A tryptophan sits beside a tyrosine at the start of a helix in the target, a type II toxin-antitoxin system PemK/MazF family toxin from Dysosmobacter. The site extends from this aromatic pair across a short strand to loops bearing arginines and hydrophobic side chains. The binder is a helical minibinder of 81 residues. All structures and outcomes here are computed, and none has been checked by experiment.

Target sequence: MKKRKQNLPRPAVHRMELWWAALPTVPGHVQRGTRPVVIVSNDLGNASSPVVSVVPCTTQRHKPALPTHVYLRGYGLSSGSIAMCEQVMPLDKSCLLRHIGTVYGWYDRLAIQHALATQLGIDLCINLAA

Starting binder: SEEEEMSDEEKEKLSKELAKKYKEVAKKIIKEVKEEGKLPTLAEIMELIQKYLPNIDPEDLQILAVGLGVILKKLFAKAQQ

In silico complex, binder last:
Amino acid sequence: MKKRKQNLPRPAVHRMELWWAALPTVPGHVQRGTRPVVIVSNDLGNASSPVVSVVPCTTQRHKPALPTHVYLRGYGLSSGSIAMCEQVMPLDKSCLLRHIGTVYGWYDRLAIQHALATQLGIDLCINLAA
Amino acid sequence: SEEEEMSDEEKEKLSKELAKKYKEVAKKIIKEVKEEGKLPTLAEIMELIQKYLPNIDPEDLQILAVGLGVILKKLFAKAQQ
Repeated sequence: MKKRKQNLPRPAVHRMELWWAALPTVPGHVQRGTRPVVIVSNDLGNASSPVVSVVPCTTQRHKPALPTHVYLRGYGLSSGSIAMCEQVMPLDKSCLLRHIGTVYGWYDRLAIQHALATQLGIDLCINLAA
Repeated sequence: SEEEEMSDEEKEKLSKELAKKYKEVAKKIIKEVKEEGKLPTLAEIMELIQKYLPNIDPEDLQILAVGLGVILKKLFAKAQQ
């Protein structure tokens, strides 16, 4: 008999938090495995949905630099990481294993916002209030 | 953490140091953007930097591009007055 998942509240998650996450196995070049992710969905949705939007991170620095790559260090990461905004994906909150930290730096928040806009074909000028 | 976190203040200082180090490139980019007459996206600024500095470190590229974007936004705001 399979054990049922406990009816515990899902963890609260907020935009720009870093989480250790188990990514689903999918075919092709989409990122997978257990790795840090950045929560990039808005907080209204984060409070009300079992699904969030995330950007996976990698430590593989030999990859070609892309305008959708954001270099992160600190915030609880064990090593310098690349947030690959071109790999933005939905993720069920149950895949979020452990809170790492929060991207609270203004420079990094702006870089992530604009890398996502670039990935999605949105022309976004620099926003000083970001 | 194996790597030191860099605060926004430290990144702002580094951005200014990079702009000074690459001042001729920064001047060229500002001139080109002013001649086009519209504020570029961050990706377009990064492309312009890489045009003149193809071997720039990617972390420095990110910091310089954000810094130039702030400068350009301020310049365009003044021109609108």

Each round makes substitutions in the best binder so far, the incumbent, and is judged against it.

## Round 1: V66I

With V66I, computed binding goes up. In the binder's fourth helix, valine rests against target Y107 and L110. Isoleucine keeps those contacts and also reaches W106, so its extra carbon probably fills a little spare room beside the aromatic pair. This variant becomes the incumbent.

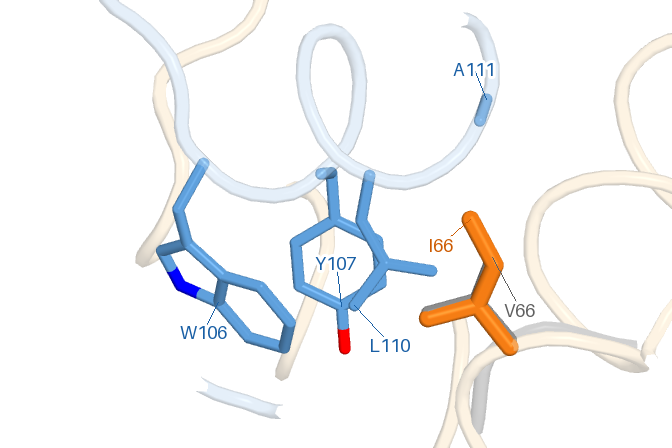
V66I is shown with the old side chain in gray, the new one in orange and target W106, Y107, L110 and A111 in blue. Here and below, any dashes link polar atoms that lie close in one sampled model; the description keeps to bonds found in a majority of the models.

## Round 2: K11F, E59F

K11F with E59F makes predicted binding far weaker. Binder K11, in the first helix, lies against target Y107 and forms a salt bridge with D108. Binder E59, in the fourth, pairs with target R61 and R73 while leaning on Y71. Phenylalanine cannot make these ionic contacts, but the variant has no reliable placement, and either substitution could be responsible.

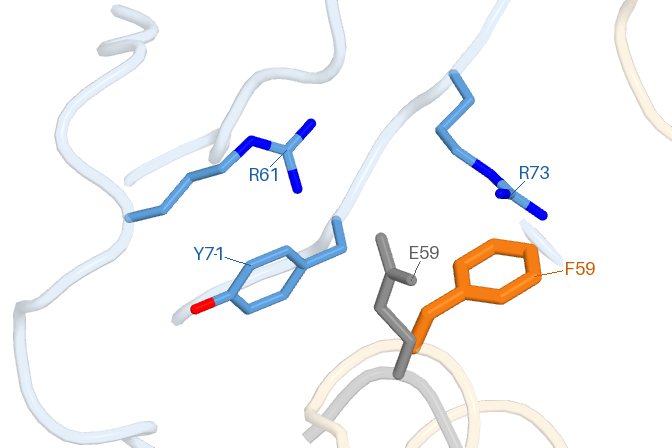
E59F is shown with target R61, Y71 and R73.

## Round 3: E2S, E59D

The pair E2S and E59D is strongly disfavored by the calculation, which finds no dependable docking. Binder E2, in the opening loop, has no lasting contact with the target, so suspicion falls on position 59. Aspartate retains the charge but is one carbon shorter, and may fall short of the target arginines.

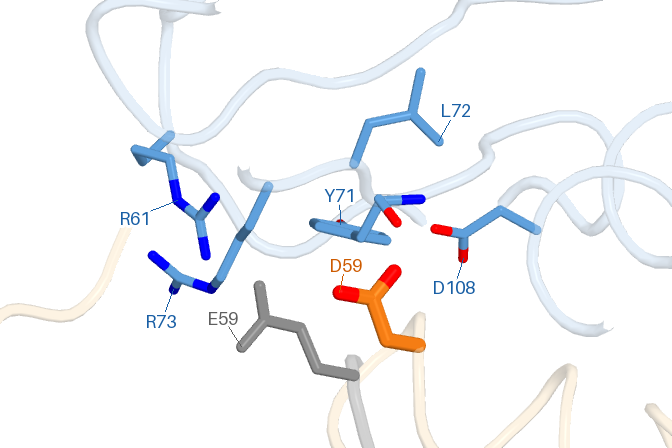
E59D is overlaid on the incumbent's pose near target R61, Y71 and R73.

## Round 4: E3G, K11R, T41I, V70L

Combining E3G, K11R, T41I and V70L gives much lower predicted affinity. In the incumbent's loops, E3 touches target S79 and hydrogen bonds to the G80 backbone, while T41 meets target D123. In its helices, K11 pairs with target D108 and V70 touches target L128. Added flexibility or bulk might disturb these fits, but the variant's placement is too uncertain to tell.

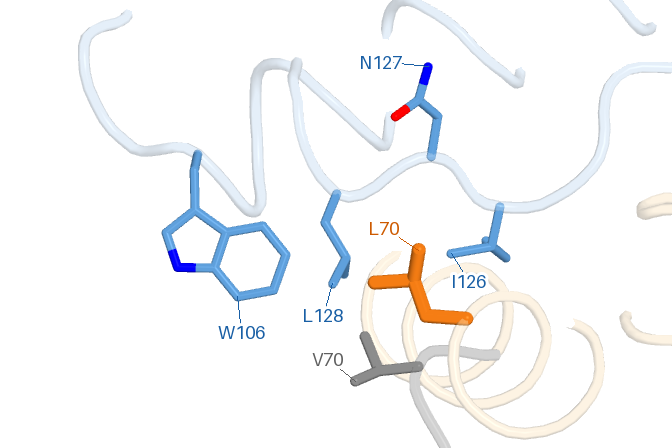
Binder V70L is overlaid on the incumbent's pose near target W106, I126 and L128.

## Round 5: E5Q, E59D

E5Q together with E59D is predicted to be very harmful, leaving no trustworthy complex. Binder E5, in the opening loop, nestles against target G74, Y75 and Y104, hydrogen bonding to the Y75 backbone and to Y104. Glutamine has a similar shape without the charge. The recurrence of E59D suggests the shortened acid as a cause, though it is not tested alone.

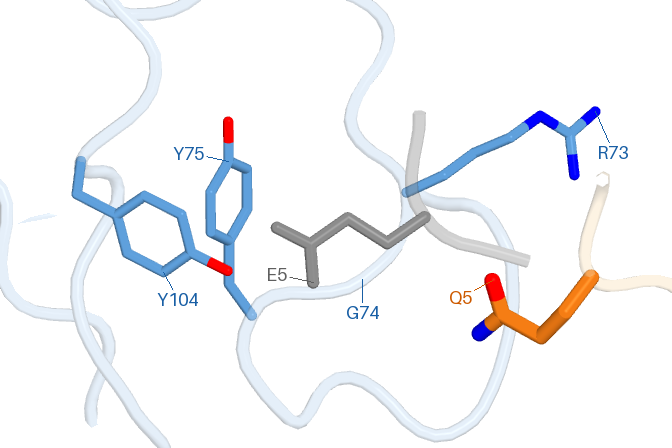
E5Q is overlaid on the incumbent's pose beside target G74, Y75 and Y104.

## Round 6: E5Q, D8M, P58I, V70M

Under E5Q, D8M, P58I and V70M, computed binding drops sharply, and the binder shifts. Its Q5 lets go of the target. Binder D8, in the first helix, accepts hydrogen bonds from the backbone of target W106 and Y107, whereas methionine merely touches W106.

In the fourth helix, I58 adds target A65, H69 and I82 to proline's contact with Y71, and M70 trades target L128 for W106. New polar contacts appear elsewhere, but apparently do not compensate for those given up.

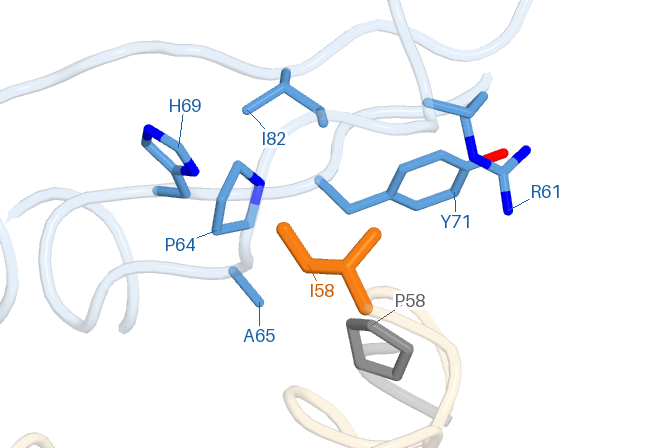
P58I is shown among target A65, H69, Y71 and I82.

## Round 7: E47L

E47L leaves predicted affinity about the same. This third-helix glutamate has no consistent partner, while leucine reaches target P67. Meanwhile, binder E59 loses its salt bridge to target R61. The gain and loss may cancel, or both may be minor. The incumbent keeps E47.

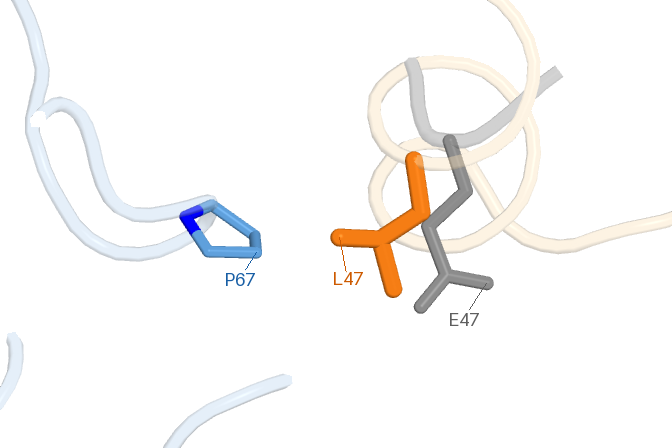
E47L is shown beside target P67.

## Round 8: D8E, L42V, I45V, E59N

The calculation heavily disfavors D8E, L42V, I45V and E59N together, and settles on no convincing arrangement. In the third helix, binder L42 sits against target H114 and I126, and binder I45 grazes I126. Valine shortens both. Glutamate lengthens the hydrogen-bonding side chain at position 8, and asparagine removes the charge at 59, so several explanations remain open.

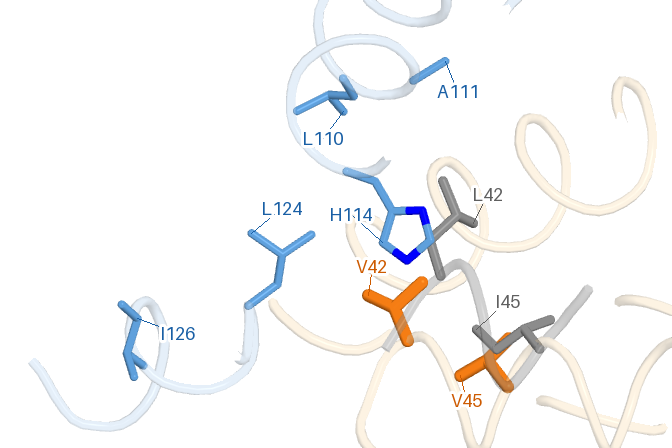
L42V and I45V are shown near target L110, H114, L124 and I126.

## Round 9: Q62N, K73R

Q62N plus K73R yields far weaker predicted binding, with no clear docking. Both positions lie in the fourth helix. Binder Q62 contacts target V70 and A111 and hydrogen bonds to the Y71 backbone, while binder K73 bonds to the backbone of target I126. Backbone groups have little freedom to follow a partner, so even a conservative change in length could break either bond.

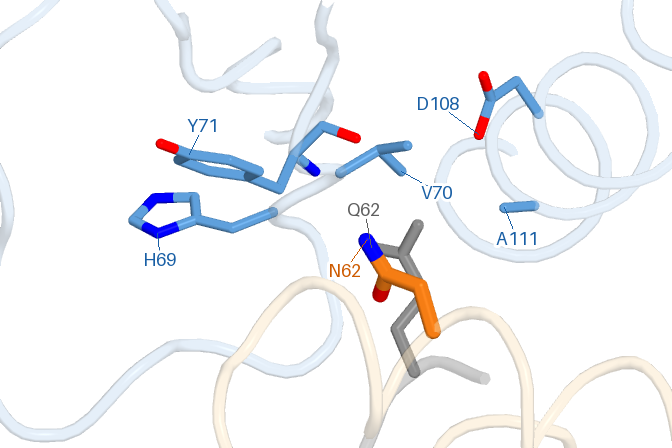
Q62N is shown with target H69, V70, Y71 and A111.

## Round 10: L48K

L48K is predicted to be harmless, with no real gain. Neither leucine nor lysine at this third-helix position engages the target consistently, which probably explains why adding a charge matters so little. The incumbent stays.

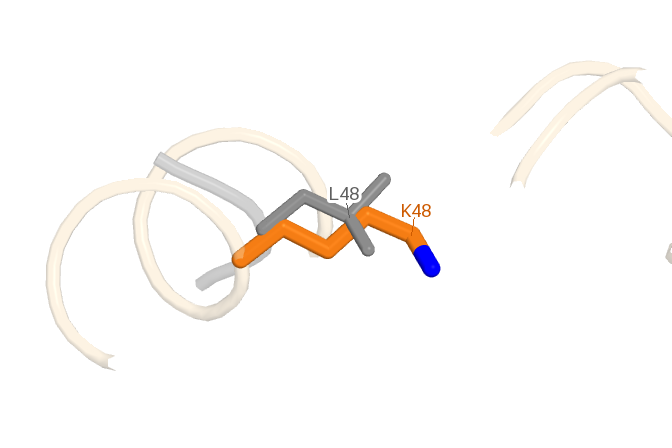
L48K is shown with no target residue near enough to draw.

## Round 11: E5N, D8S, L39F, I66F

With E5N, D8S, L39F and I66F, predicted affinity is much lower and the binder cannot be placed reliably. Shorter side chains at 5 and 8 may miss their hydrogen bonds to the target backbone. Binder L39, a loop residue against target C125, becomes bulkier, as does I66. The space by target W106, Y107 and L110 might accept isoleucine yet exclude a ring, although this round cannot isolate that effect.

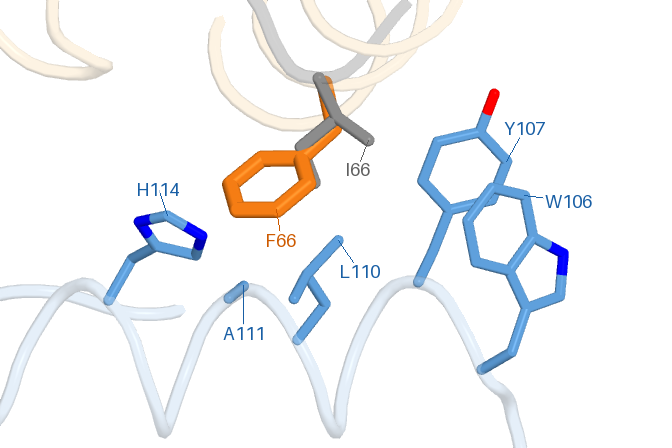
I66F is shown with target W106, Y107, L110 and H114.

## Round 12: E59R

E59R alone sends computed binding steeply down, and no credible complex emerges. A positive side chain replaces the acid that pairs with target R61 and R73, so attraction probably turns into repulsion. This isolates position 59 as sensitive and fits the losses in mixed variants carrying phenylalanine, aspartate or asparagine there.

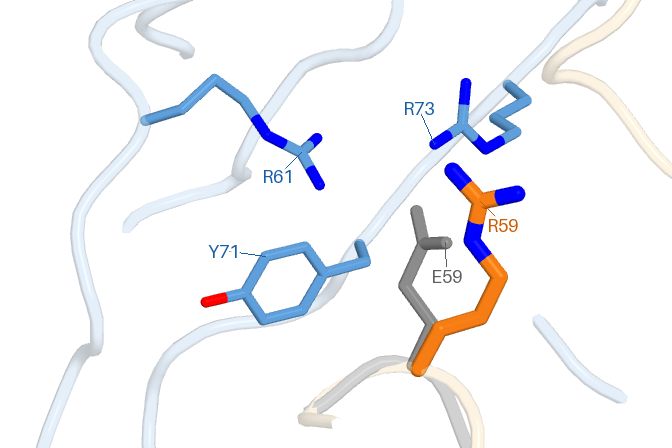
E59R is overlaid on the incumbent's pose beside target R61, Y71 and R73.

## Round 13: E4Q, E12W, T41H, Q62Y

The set E4Q, E12W, T41H and Q62Y is predicted to be severely harmful. In the incumbent, E4 skims target R73, first-helix E12 rests on target Y107, and T41 meets target D123. Tyrosine at 62 is unlikely to reproduce glutamine's bond to the target Y71 backbone, and the other new rings may crowd their neighbors. With the docking unresolved, these remain guesses.

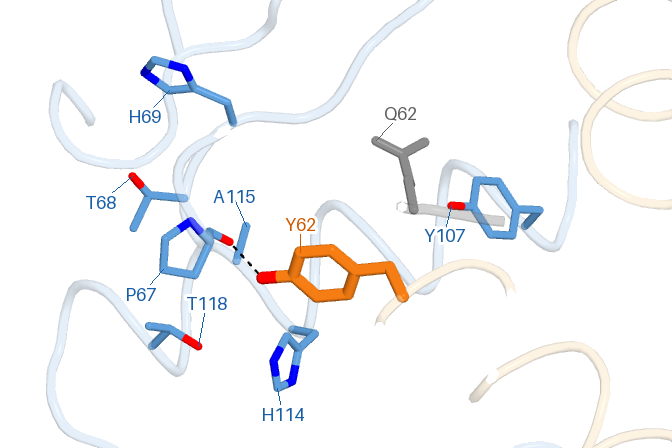
Q62Y is shown near target P67, H69, Y107 and H114.

## Round 14: D8H, N55V

After D8H and N55V, predicted binding is far weaker, and the binder sits differently. Its H8 leaves the start of the target helix and only brushes target R61. Binder loop position 55, previously unengaged, now touches target L124 and bonds through its own backbone to Q113. Binder E5 and E12 also lose contacts, suggesting that the new arrangement sacrifices the grip of the binder's N-terminal region.

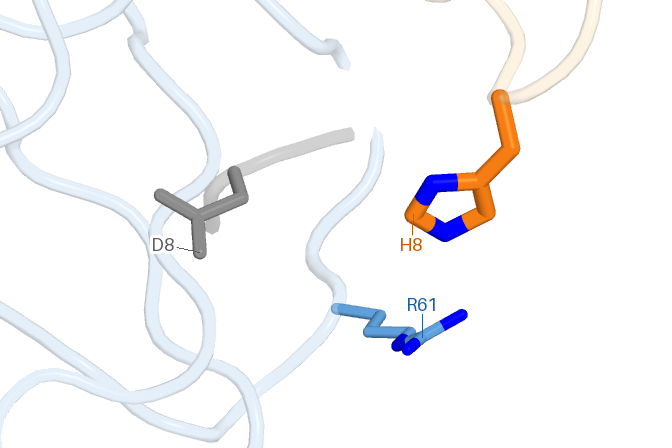
D8H is shown near target R61, with the old binder laid onto the new pose.

## Round 15: E5P, K11F

E5P with K11F is favored by the calculation. Proline stays against target G74, Y75 and Y104 without glutamate's hydrogen bonds, and may stiffen the loop. Phenylalanine gives up the salt bridge to target D108 but contacts W106 as well as Y107. The backbone of binder M6 gains a hydrogen bond to target Y107, while binder D8 loses its bonds to the target backbone.

Nonpolar packing plausibly outweighs the lost polar contacts, though neither substitution can take sole credit. The result also points toward E59F as the problem in round 2. Both substitutions join I66 in the new incumbent.

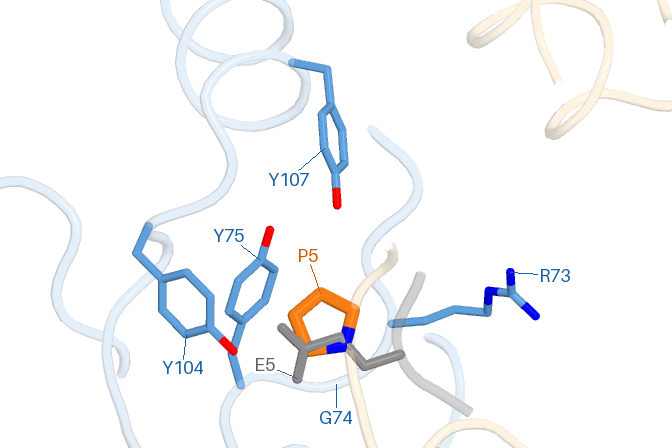
E5P is shown with target G74, Y75, Y104 and Y107.

## Round 16: P5E, M46L

P5E and M46L lower predicted affinity greatly, and the placement becomes uncertain. Binder P5 contacts target G74, Y75 and Y104, while third-helix M46 lies against target P67. Earlier incumbents dock with E5, so branched leucine may fit poorly at 46. However, those designs lack F11, and the reversion could matter in this setting.

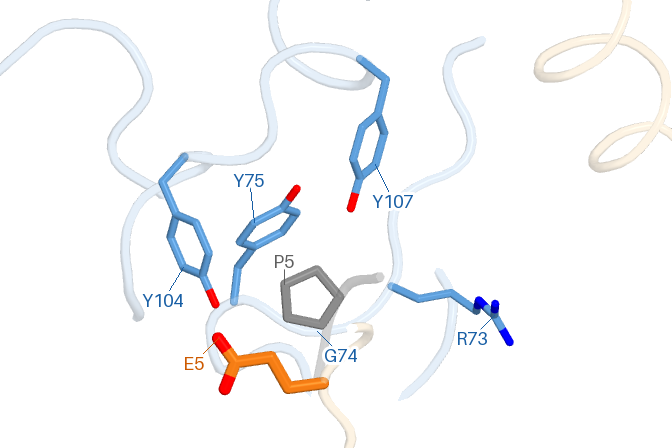
P5E is overlaid on the incumbent's pose beside target G74, Y75 and Y104.

## Round 17: L42A, Q50R

For L42A with Q50R, computed binding falls a long way, and no firm docking is found. Both are in the third helix. Alanine removes most of the side chain that meets target H114 and I126, possibly leaving a gap, as valine might in round 8. Binder Q50 only grazes target A65, but arginine's size and charge could contribute too.

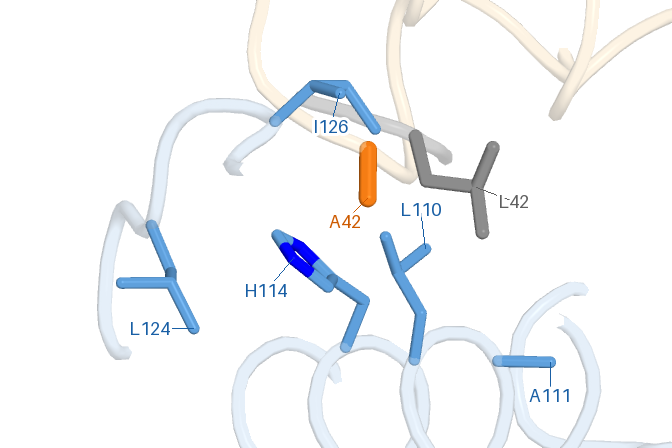
L42A is overlaid on the incumbent's pose near target H114, L124 and I126.

## Round 18: L14K, I45V, M46H, I71L

Together, L14K, I45V, M46H and I71L make predicted binding stronger. Histidine at 46 extends methionine's contact with target P67 to L66, and binder A43 now reaches P67 too. Binder V45 eases away from target I126, while positions 14 and 71, in the first and fourth helices, have no persistent target contact before or after. Better coverage of the target loop is a plausible explanation, but no substitution is isolated. All four enter the incumbent.

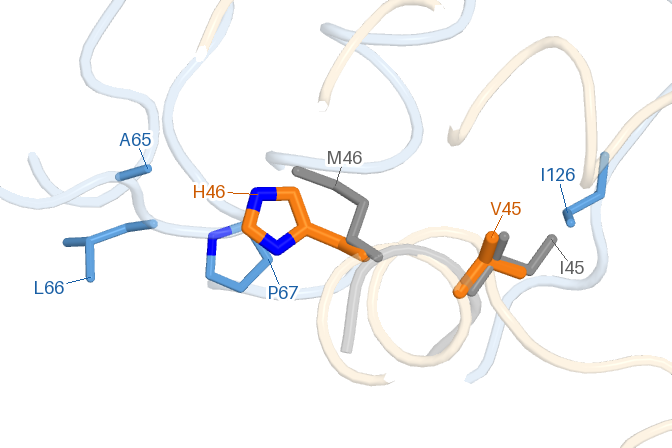
M46H and I45V are shown with target A65, L66, P67 and I126.

## Round 19: F11Y

F11Y lowers predicted affinity. Tyrosine keeps the contact with target Y107 but loses W106, as does binder I66, and the backbone bond from binder M6 disappears. Binder D8 and E12 gain hydrogen bonds, apparently too little compensation. The added hydroxyl probably disturbs the packing around the tryptophan, and F11 stays.

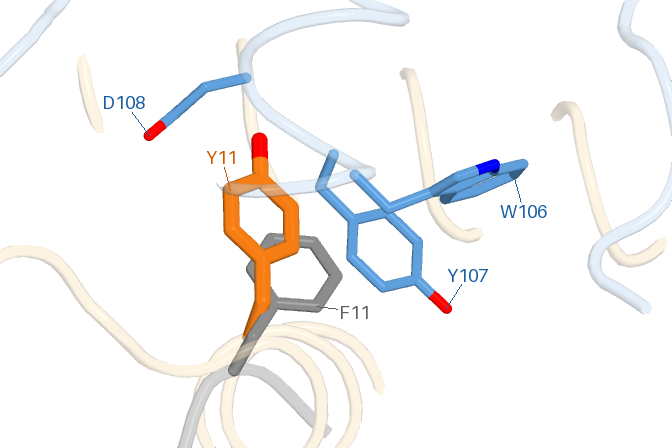
F11Y is shown with target W106, Y107 and D108.

## The final design and what the target wants

The best design is the incumbent from round 18, carrying E5P, K11F, L14K, I45V, M46H, V66I and I71L. Its predicted binding is far stronger than that of the starting binder, and its interface is modelled with confidence.

Final binder: SEEEPMSDEEFEKKSKELAKKYKEVAKKIIKEVKEEGKLPTLAEVHELIQKYLPNIDPEDLQILAIGLGVLLKKLFAKAQQ

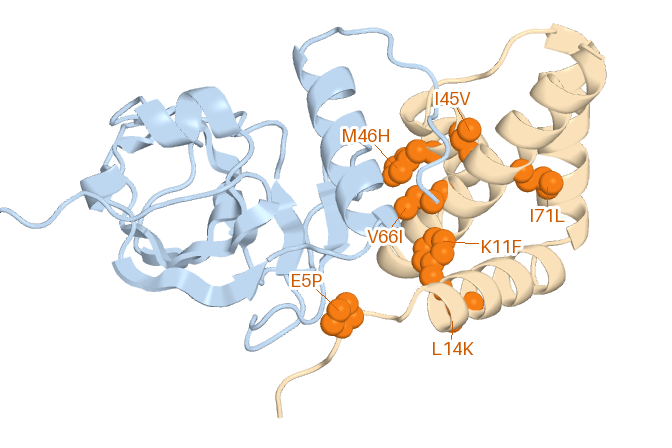
The final complex shows the target in pale blue and the binder in pale orange, with side chains that differ from the start as orange spheres.

The predictions favor nonpolar cover for target W106 and Y107, with isoleucine preferred to valine at binder position 66 and phenylalanine to tyrosine at 11. They also favor glutamate at 59, whose charge and reach appear to suit target R61 and R73. Each of these positions has a single-substitution comparison behind it.

Combined substitutions give less certain support to binder P5 against target Y75 and Y104, binder L42 against target H114 and I126, and binder H46 against target L66 and P67. The same holds for keeping binder Q62 and K73, which hydrogen bond to the target backbone.

The calculation argues most clearly against reversing the charge at 59 or adding a hydroxyl to the ring at 11. More tentatively, it discourages shortening or neutralizing 59, shrinking 42, resizing 62 and putting a ring at 66. Throughout, it appears to favor side chains that fit the existing interface over new contacts gained by disturbing it.